# A helical minibinder for ribosomal RNA large subunit methyltransferase H

The surface covered on this bacterial enzyme lay mainly across two helices, with nearby strands and loops at its edge. It mixed exposed leucines, charged side chains and small residues that left the backbone accessible. A 92-residue minibinder met it with its second and third helices.

Target sequence: MTVISLLIRIIAVGKIKDFYLQHKIKEFADRINHDFRLEVIEIKDSSPQSEGLKILDILRKDQGYVFALSEEGKEYDSVSFAQRLANISGRINFIIGGPDGLSEEVKSASSELLSLSRMTFTHEIARLLLLEQLYRAAMILNNRKYHRK

Starting binder: GIKGNLKKLKKALKKVKKEIKKLKNLANKQEAQIRLANAQKSLKLLRKLFKKTKKTGDKVAAEALKIAVEIVLPRARRLYETVRAQVAAENQ

The predicted pose of the binder on its target:
Amino acid sequence: MTVISLLIRIIAVGKIKDFYLQHKIKEFADRINHDFRLEVIEIKDSSPQSEGLKILDILRKDQGYVFALSEEGKEYDSVSFAQRLANISGRINFIIGGPDGLSEEVKSASSELLSLSRMTFTHEIARLLLLEQLYRAAMILNNRKYHRK
Amino acid sequence: GIKGNLKKLKKALKKVKKEIKKLKNLANKQEAQIRLANAQKSLKLLRKLFKKTKKTGDKVAAEALKIAVEIVLPRARRLYETVRAQVAAENQ
């Protein structure tokens, strides 16, 4: 049986200040790294324009696929998300903006826009939700029981 | 410059569209169509940003726009080469 291992990079604005969220985020990240290779880059929050330049500088050096998290992005269910990821070769980047969102330039430079829900979440919750969905994708792609429903 | 690179991007996407028509493998064709559609959305937004930047003279926005185009243009060219290679492989 072939194990699917994805090269994932999360570029996120801001620190997670909530202790329980920090713990859950670390827990999912550790689980994801069992199957995938996960890298997280934190950008100090400031303005979307300043954050955007830093994000774009990182992406300029990157040859991978870019999902920018945004409310107007495409929604996937867990199975279709896993399948989408499986069809992408090379590094897959996920960009999470700060409280004021992402600059239009970052969105324009993305490969596609991704929405986790039509409802607005804080950027801290968005990071946790993304990590949970990535873990579900790993389980789905490697035929494990976490996503049985 | 930015204007010239936007013209190159448009040309690259036209090449991708033409080459996709040659693909027989359904999965490869569908993936390429998704990437093309998203790149066309990027081009549309980049053009809007270019017009706005020229009007306002915003130097920070101009720098961000330059970098965004430098990311998107090579991505479009790689998409073209990928599709061309897939077409060639199908015809062996």

At the start, the binder's third helix lay along the target's Leu53, Leu56 and Arg60 and reached Ala109. Its second helix ran from the target's Arg84 past Ser111 and Ser108 to Glu104 and Glu105.

All structures and binding effects here were computed, not measured. Each variant was built on the best design so far, called the template, and compared with it. Mutations always refer to the binder.

## L45M/I67L/P74D

Applied to the starting binder, L45M/I67L/P74D was predicted to be highly beneficial for binding. On the second helix, Met45 kept leucine's contact with the target's Ser108 and also reached Lys107. On the third, Leu67 held the target's Leu56 but let go of Arg60. Asp74 hydrogen-bonded to the target's Gln63, as did binder Arg75 and the Ile71 backbone, whereas Pro74 had made no lasting contact. Removing a proline may also have steadied the helix, though no mutation could be credited alone. This variant became the template.

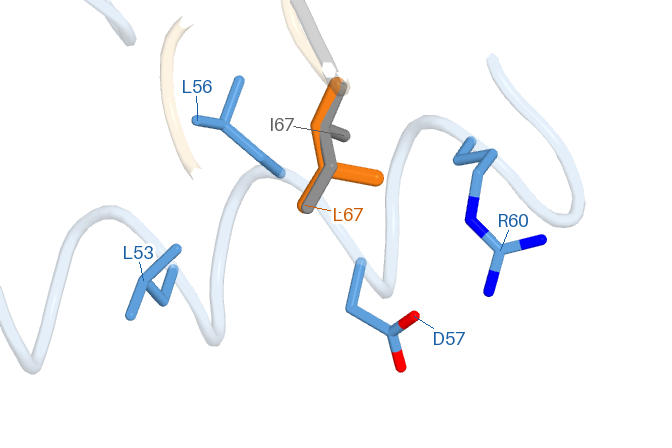
I67L near target Leu53, Leu56, Asp57 and Arg60, with the old side chain gray, the new one orange and target residues blue. These views use one predicted model apiece and draw its polar contacts as dashes; the text goes by what most predictions agree on, which may be fewer bonds.

## V60I/A64L/A68L

After V60I/A64L/A68L, the predicted affinity was much lower, and the binder could not be placed reliably. In the template's third helix, Val60 had touched the target's Leu53, while Ala64 and Ala68 lay against Glu105. Alanine lets helices approach closely, so the leucines may have crowded the interface. The template was kept.

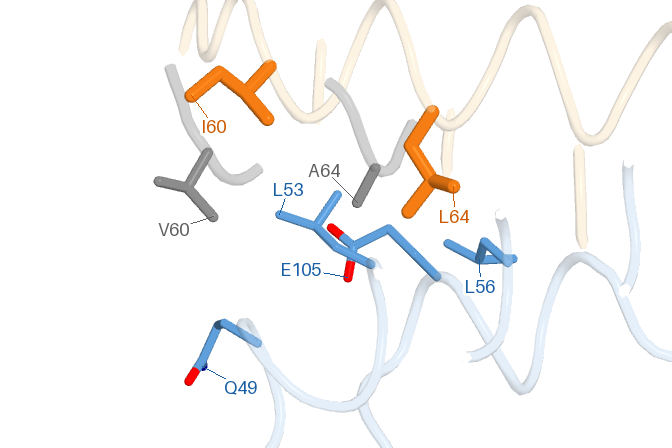
A64L and V60I overlaid on the template's pose, near target Gln49, Leu53, Leu56 and Glu105.

## A64K/L67R/A68N

For A64K/L67R/A68N, the computed call was far worse, again without a dependable binding geometry. The mutations replaced both alanines facing the target's Glu105 and the leucine on its Leu56. Lysine beside a glutamate looks attractive, but a charge pair needs room, and these larger polar residues may not have found it. None was retained.

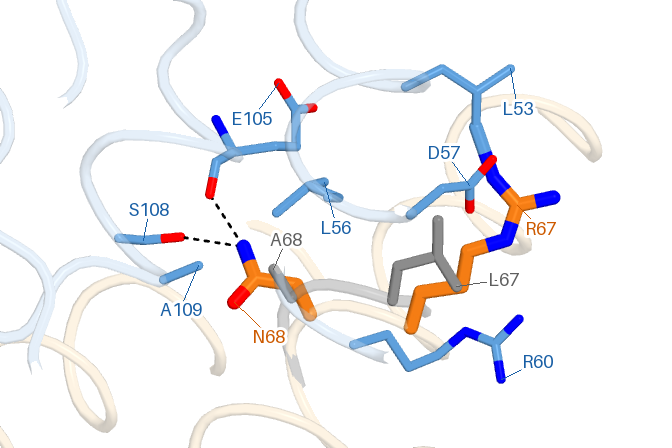
L67R and A68N near target Leu56, Asp57, Arg60 and Glu105.

## A61M

A61M likely made the binder much looser than the template, according to the model. Ala61, on the third helix, had only grazed the target's Glu105, and methionine brushed both Glu105 and Gln49. These faint contacts did not explain so large a loss. Alanine stayed.

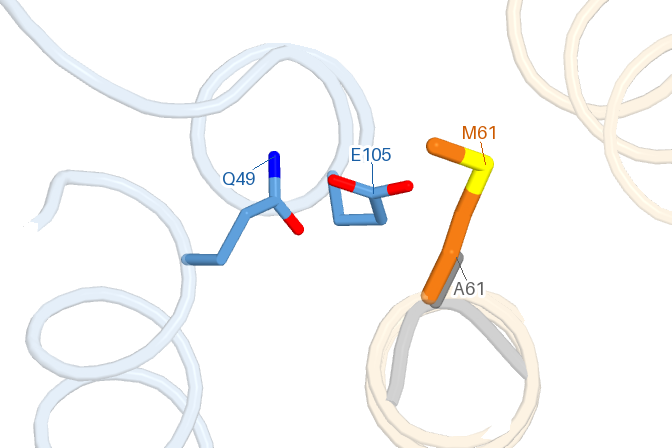
A61M beside target Gln49 and Glu105.

## L67K

For predicted binding, L67K was strongly beneficial. Lysine kept leucine's contact with the target's Leu56 and added contact with Asp57, including a salt bridge, while binder Ile71 slipped off Leu59 in this model. Lysine can lay its carbon chain on a hydrophobic patch and carry its charge to the edge. That may have helped, or leucine's shape may simply have fitted poorly. This variant became the template.

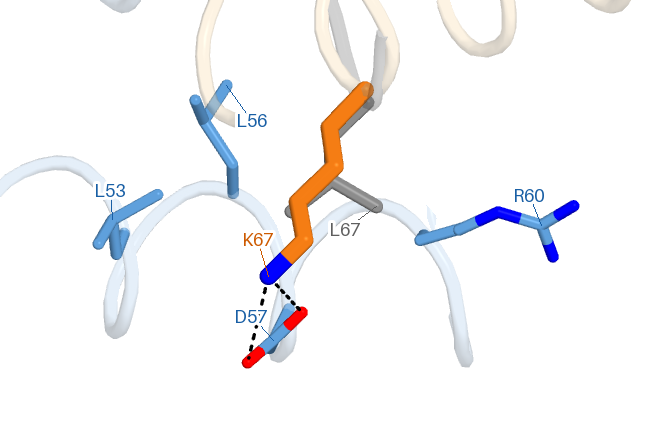
L67K among target Leu53, Leu56, Asp57 and Arg60.

## L49V/V60E/E70H

According to the prediction, L49V/V60E/E70H made the binder far worse at holding the target, leaving its placement uncertain. Binder Leu49 had rested on the target's Glu104 and Glu105, Val60 had skimmed Gln49 and Leu53, and Glu70 had formed a salt bridge with Arg60. Valine's shorter reach and the removal of that acid were both plausible causes. The template stood.

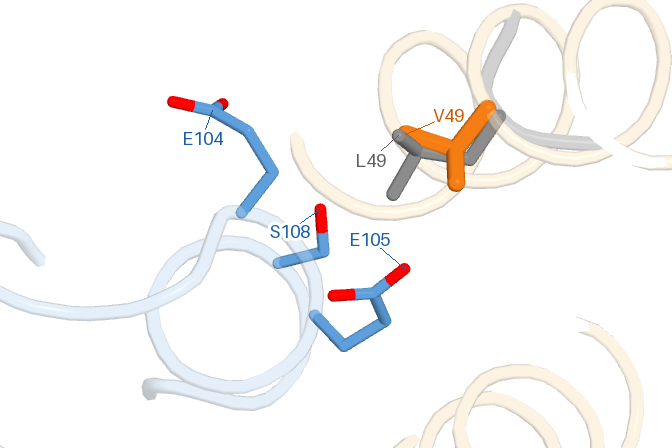
L49V overlaid on the template's pose, near target Glu104, Glu105 and Ser108.

## V60K/E81A

Applied to this template, V60K/E81A was predicted to be beneficial. Lys60 settled against the target's Gln49, which valine had only skimmed, and a long, polar-tipped side chain plausibly suited this exposed edge. Position 81, further along the third helix, made no persistent contact before or after, though an indirect effect remained possible. Binder Arg75 lost a hydrogen bond to the target's Ser110 backbone. Both mutations were carried forward.

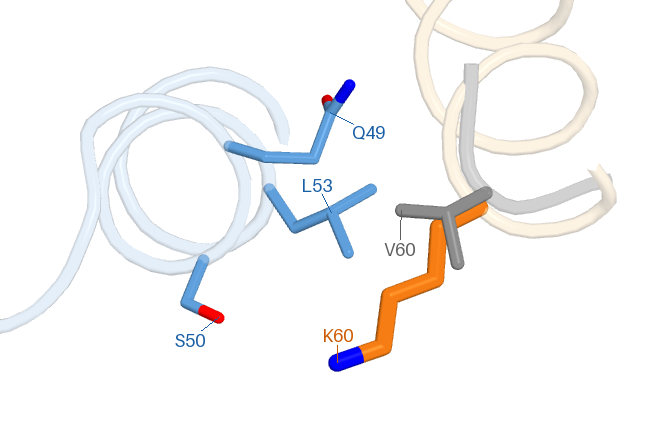
V60K near target Gln49, Ser50 and Leu53.

## E31L

After E31L, the computed affinity was much lower, and no trustworthy complex emerged. Glu31, on the second helix, had formed a salt bridge with the target's Arg84. Leucine could offer that arginine neither charge nor hydrogen bonds, and it may have left the like charge of binder Arg35 nearby unbalanced. Glutamate was kept.

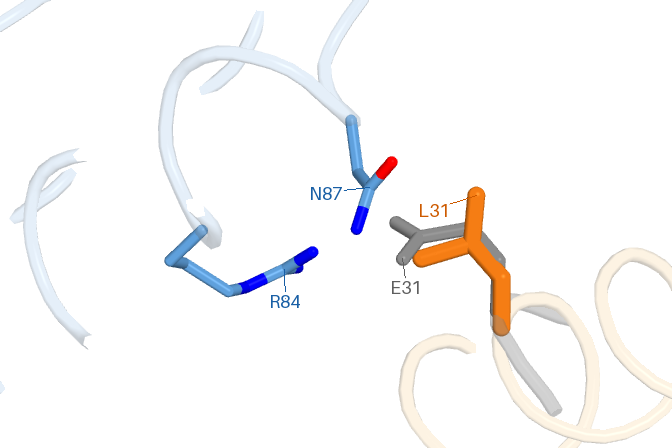
E31L overlaid on the template's pose, near target Arg84 and Asn87.

## I34K/L49F

The modelled verdict on I34K/L49F was far worse. Binder Ile34 had lightly touched the target's Arg84. Lysine pressed closer, bringing a positive charge near both Arg84 and the target's Lys74. Further along the second helix, Phe49 kept leucine's contact with the target's Glu104 but lost Glu105, and binder Met45 came away from Lys107 and Ser108. Repulsion, a poorly fitting ring or both could have been responsible. Neither mutation was kept.

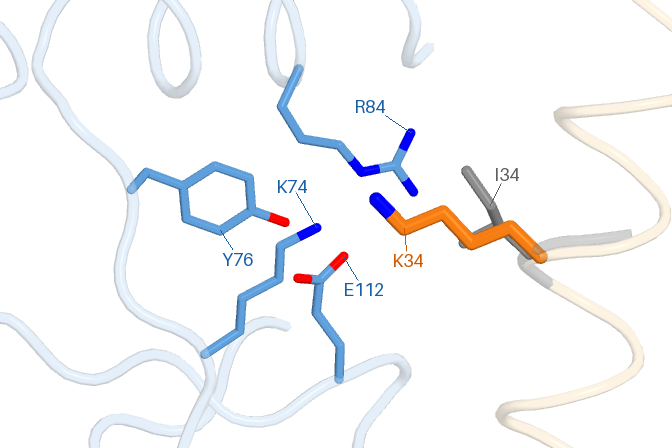
I34K near target Lys74, Tyr76, Arg84 and Glu112.

## R35S/E63L/A68V

R35S/E63L/A68V was expected to give a much looser binder. Ser35 lost arginine's contact with the target's Tyr65, while Leu63 touched Leu53 as glutamate had. Val68 reached beyond the target's Glu105 to Leu56, Ser108 and Ala109. Elsewhere, binder Lys60 and Arg75 gained hydrogen bonds, but Met45 left the target's Lys107 and Ser108, and Lys67 lay less closely against Asp57. Valine may have wedged the surfaces apart, a reminder that extra neighbours need not mean a better fit. The template was unchanged.

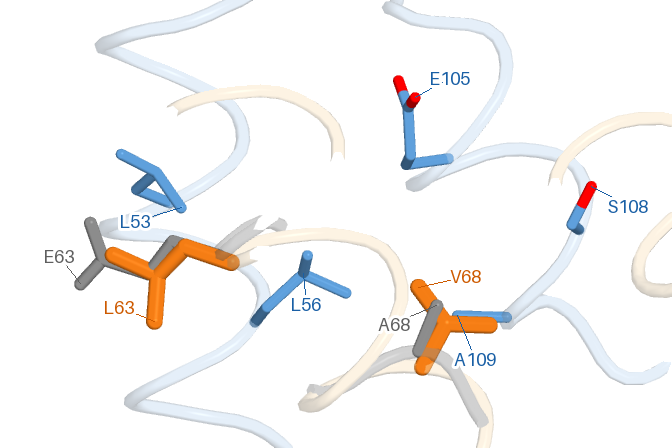
A68V and E63L near target Leu53, Leu56, Glu105, Ser108 and Ala109.

## R35D/R75H

In the computation, R35D/R75H was very harmful to binding, and the binder had no well-defined position. Binder Arg35 had lain on the target's Tyr65, while Arg75, on the third helix, had hydrogen-bonded to Ser111 and the Ala109 backbone. Aspartate should have relieved repulsion from the target's Arg84, but both replacements probably lacked arginine's reach. Both arginines stayed.

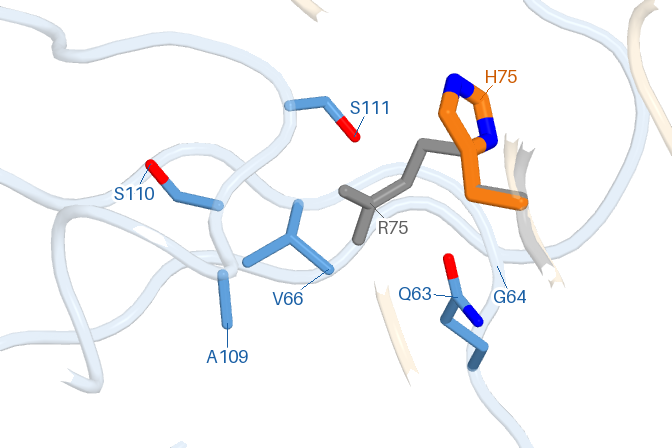
R75H overlaid on the template's pose, near target Gln63, Ala109, Ser110 and Ser111.

## K60Q

By prediction, K60Q left the binder about as good at holding the target. Glutamine preserved lysine's contact with the target's Gln49 and added Leu53. This suggested that a long polar side chain sufficed here, with no need for a positive charge. The template kept lysine.

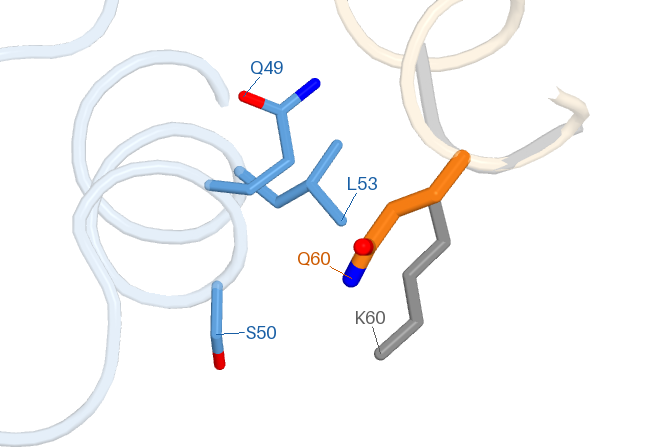
K60Q near target Gln49, Ser50 and Leu53.

## R35H/R75Y

R35H/R75Y was predicted to be highly detrimental, and the model could not settle on a complex. Rings replaced the binder arginines that had met the target's Tyr65 and its Ala109 to Ser111 stretch. Histidine and tyrosine can both hydrogen-bond, but they probably could not reproduce the geometry of a flexible arginine with several donors. The variant was set aside.

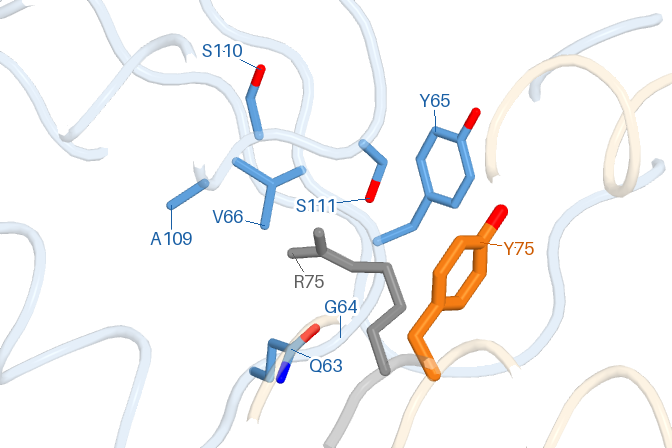
R75Y overlaid on the template's pose, near target Gln63, Tyr65, Ala109 and Ser111.

## L46T

After L46T, the predicted affinity was about the same. Leu46, on the second helix, had rested on the target's Ser108, which threonine only brushed. Binder Arg75 regained its hydrogen bond to the target's Ser110 backbone, while Lys67 eased away from Asp57. Close contact at position 46 apparently mattered little. Leucine remained in the template.

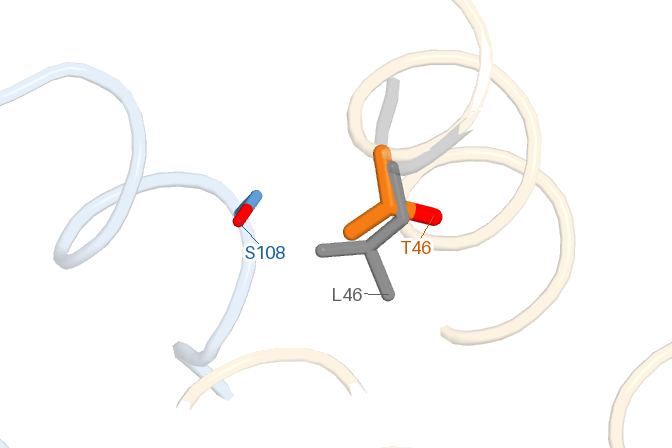
L46T beside target Ser108.

## I34D/I71Y

For I34D/I71Y, the predicted result was far worse, with no credible docking arrangement. Binder Ile71 had nestled among the target's Leu56, Leu59, Arg60 and Ala109, a largely hydrophobic site that may have been too tight for tyrosine. Asp34 offered the target's Arg84 an opposite charge where isoleucine had made only slight contact, but its own effect could not be separated. The template stood.

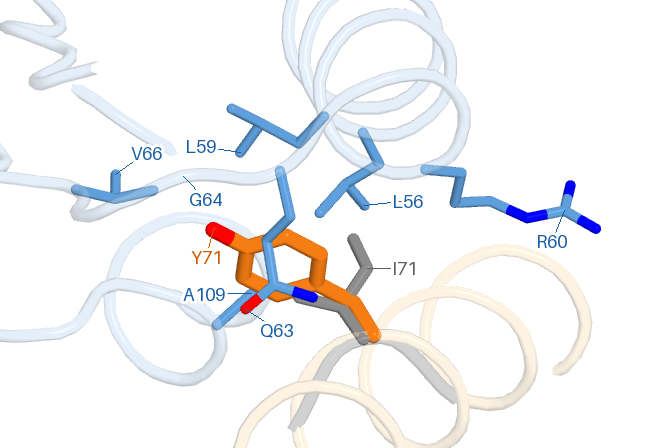
I71Y overlaid on the template's pose, among target Leu56, Leu59, Arg60 and Ala109.

## E31T/R35V

E31T/R35V likely made a looser binder, by computation. Neither short side chain kept a lasting contact, so the salt bridge to the target's Arg84 and the contact with Tyr65 both disappeared. Binder Met45 also lost Lys107, while Arg75 bonded to the Ser110 backbone. The penalty was milder than for E31L, perhaps because Arg35's positive charge left along with the acid. Neither mutation was adopted.

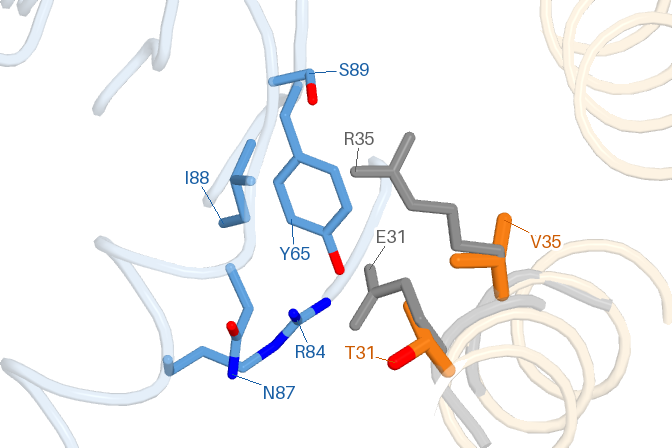
R35V and E31T near target Tyr65, Arg84 and Asn87.

## K67I

For modelled binding, K67I was essentially inconsequential. In this template, Lys67 spanned the target's Leu53, Leu56, Asp57 and Arg60, pairing with the aspartate but sitting near the arginine's like charge. Isoleucine, the starting residue, touched Leu56 and Arg60, shedding both the attraction and the repulsion, and binder Ala64 picked up Leu53. The salt bridge thus seemed dispensable, and the earlier gain from L67K may have owed much to removing leucine. Lysine was retained.

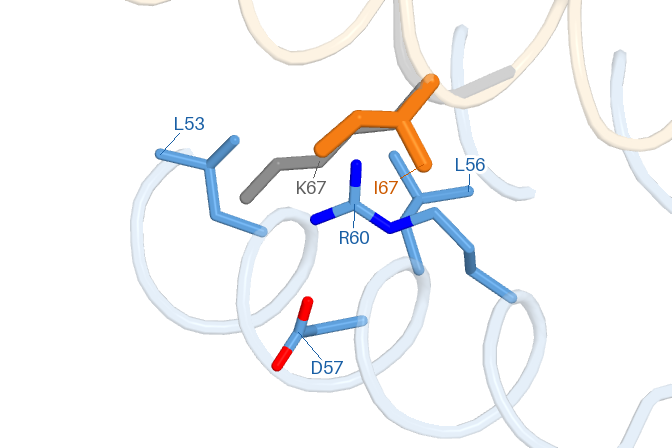
K67I among target Leu53, Leu56, Asp57 and Arg60.

## A68Q/R75E

According to the prediction, A68Q/R75E made the binder much worse at holding the target, and its position became unreliable. Glutamine added bulk where Ala68 had lain against the target's Glu105. Glutamate could not donate a hydrogen bond to the Ala109 backbone as Arg75 had. Either change might have been enough, and the template was kept.

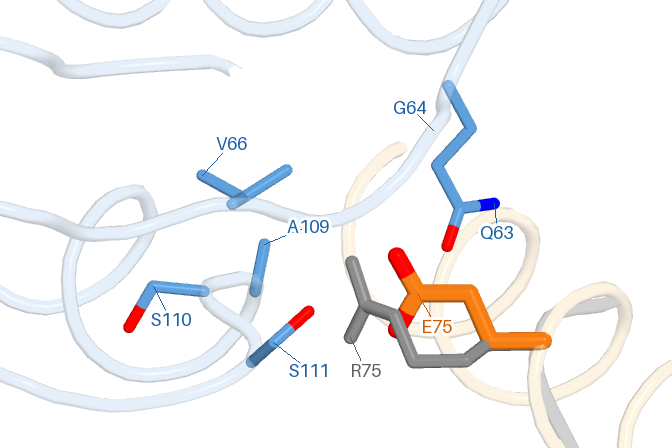
R75E overlaid on the template's pose, near target Gln63, Ala109, Ser110 and Ser111.

## The final design

The best design was the template established by V60K/E81A. It differed from the start by L45M/V60K/I67K/P74D/E81A and was predicted to bind far better, with a confidently modelled interface.

Final binder: GIKGNLKKLKKALKKVKKEIKKLKNLANKQEAQIRLANAQKSLKMLRKLFKKTKKTGDKKAAEALKKAVEIVLDRARRLYATVRAQVAAENQ

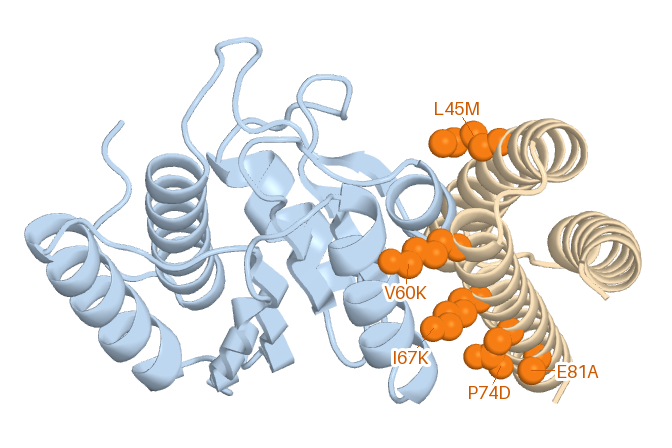
The whole final complex, with the target pale blue, the binder pale orange and side chains that differ from the start as orange spheres.

## What this target wants from a binder

On the third helix, the predictions favored Ile71 in the hydrophobic site formed by the target's Leu56, Leu59 and Ala109, and alanines at binder positions 61, 64 and 68 facing Glu105. Around that core, the best design paired Glu70 with the target's Arg60, Asp74 with Gln63, and Arg75 with Ser111 and the Ala109 backbone. Binder position 67 did better with lysine than leucine, and about equally well with isoleucine. Position 60 accepted lysine or glutamine against the target's Gln49.

On the second helix, the predictions favored Glu31 opposite the target's Arg84, Arg35 on Tyr65, Met45 across Lys107 and Ser108, and Leu49 against Glu104 and Glu105. Binder Asn38 and Ser42 hydrogen-bonded to the target's backbone but were never varied, while position 46 tolerated threonine.

The predictions disfavored enlarging the three alanines, removing the acid at 31, adding positive charge at 34, placing aromatic rings at 49 or 71, and replacing either interface arginine at 35 or 75. Only E31L and A61M showed such losses in isolation, so the other warnings rest on mutations made together.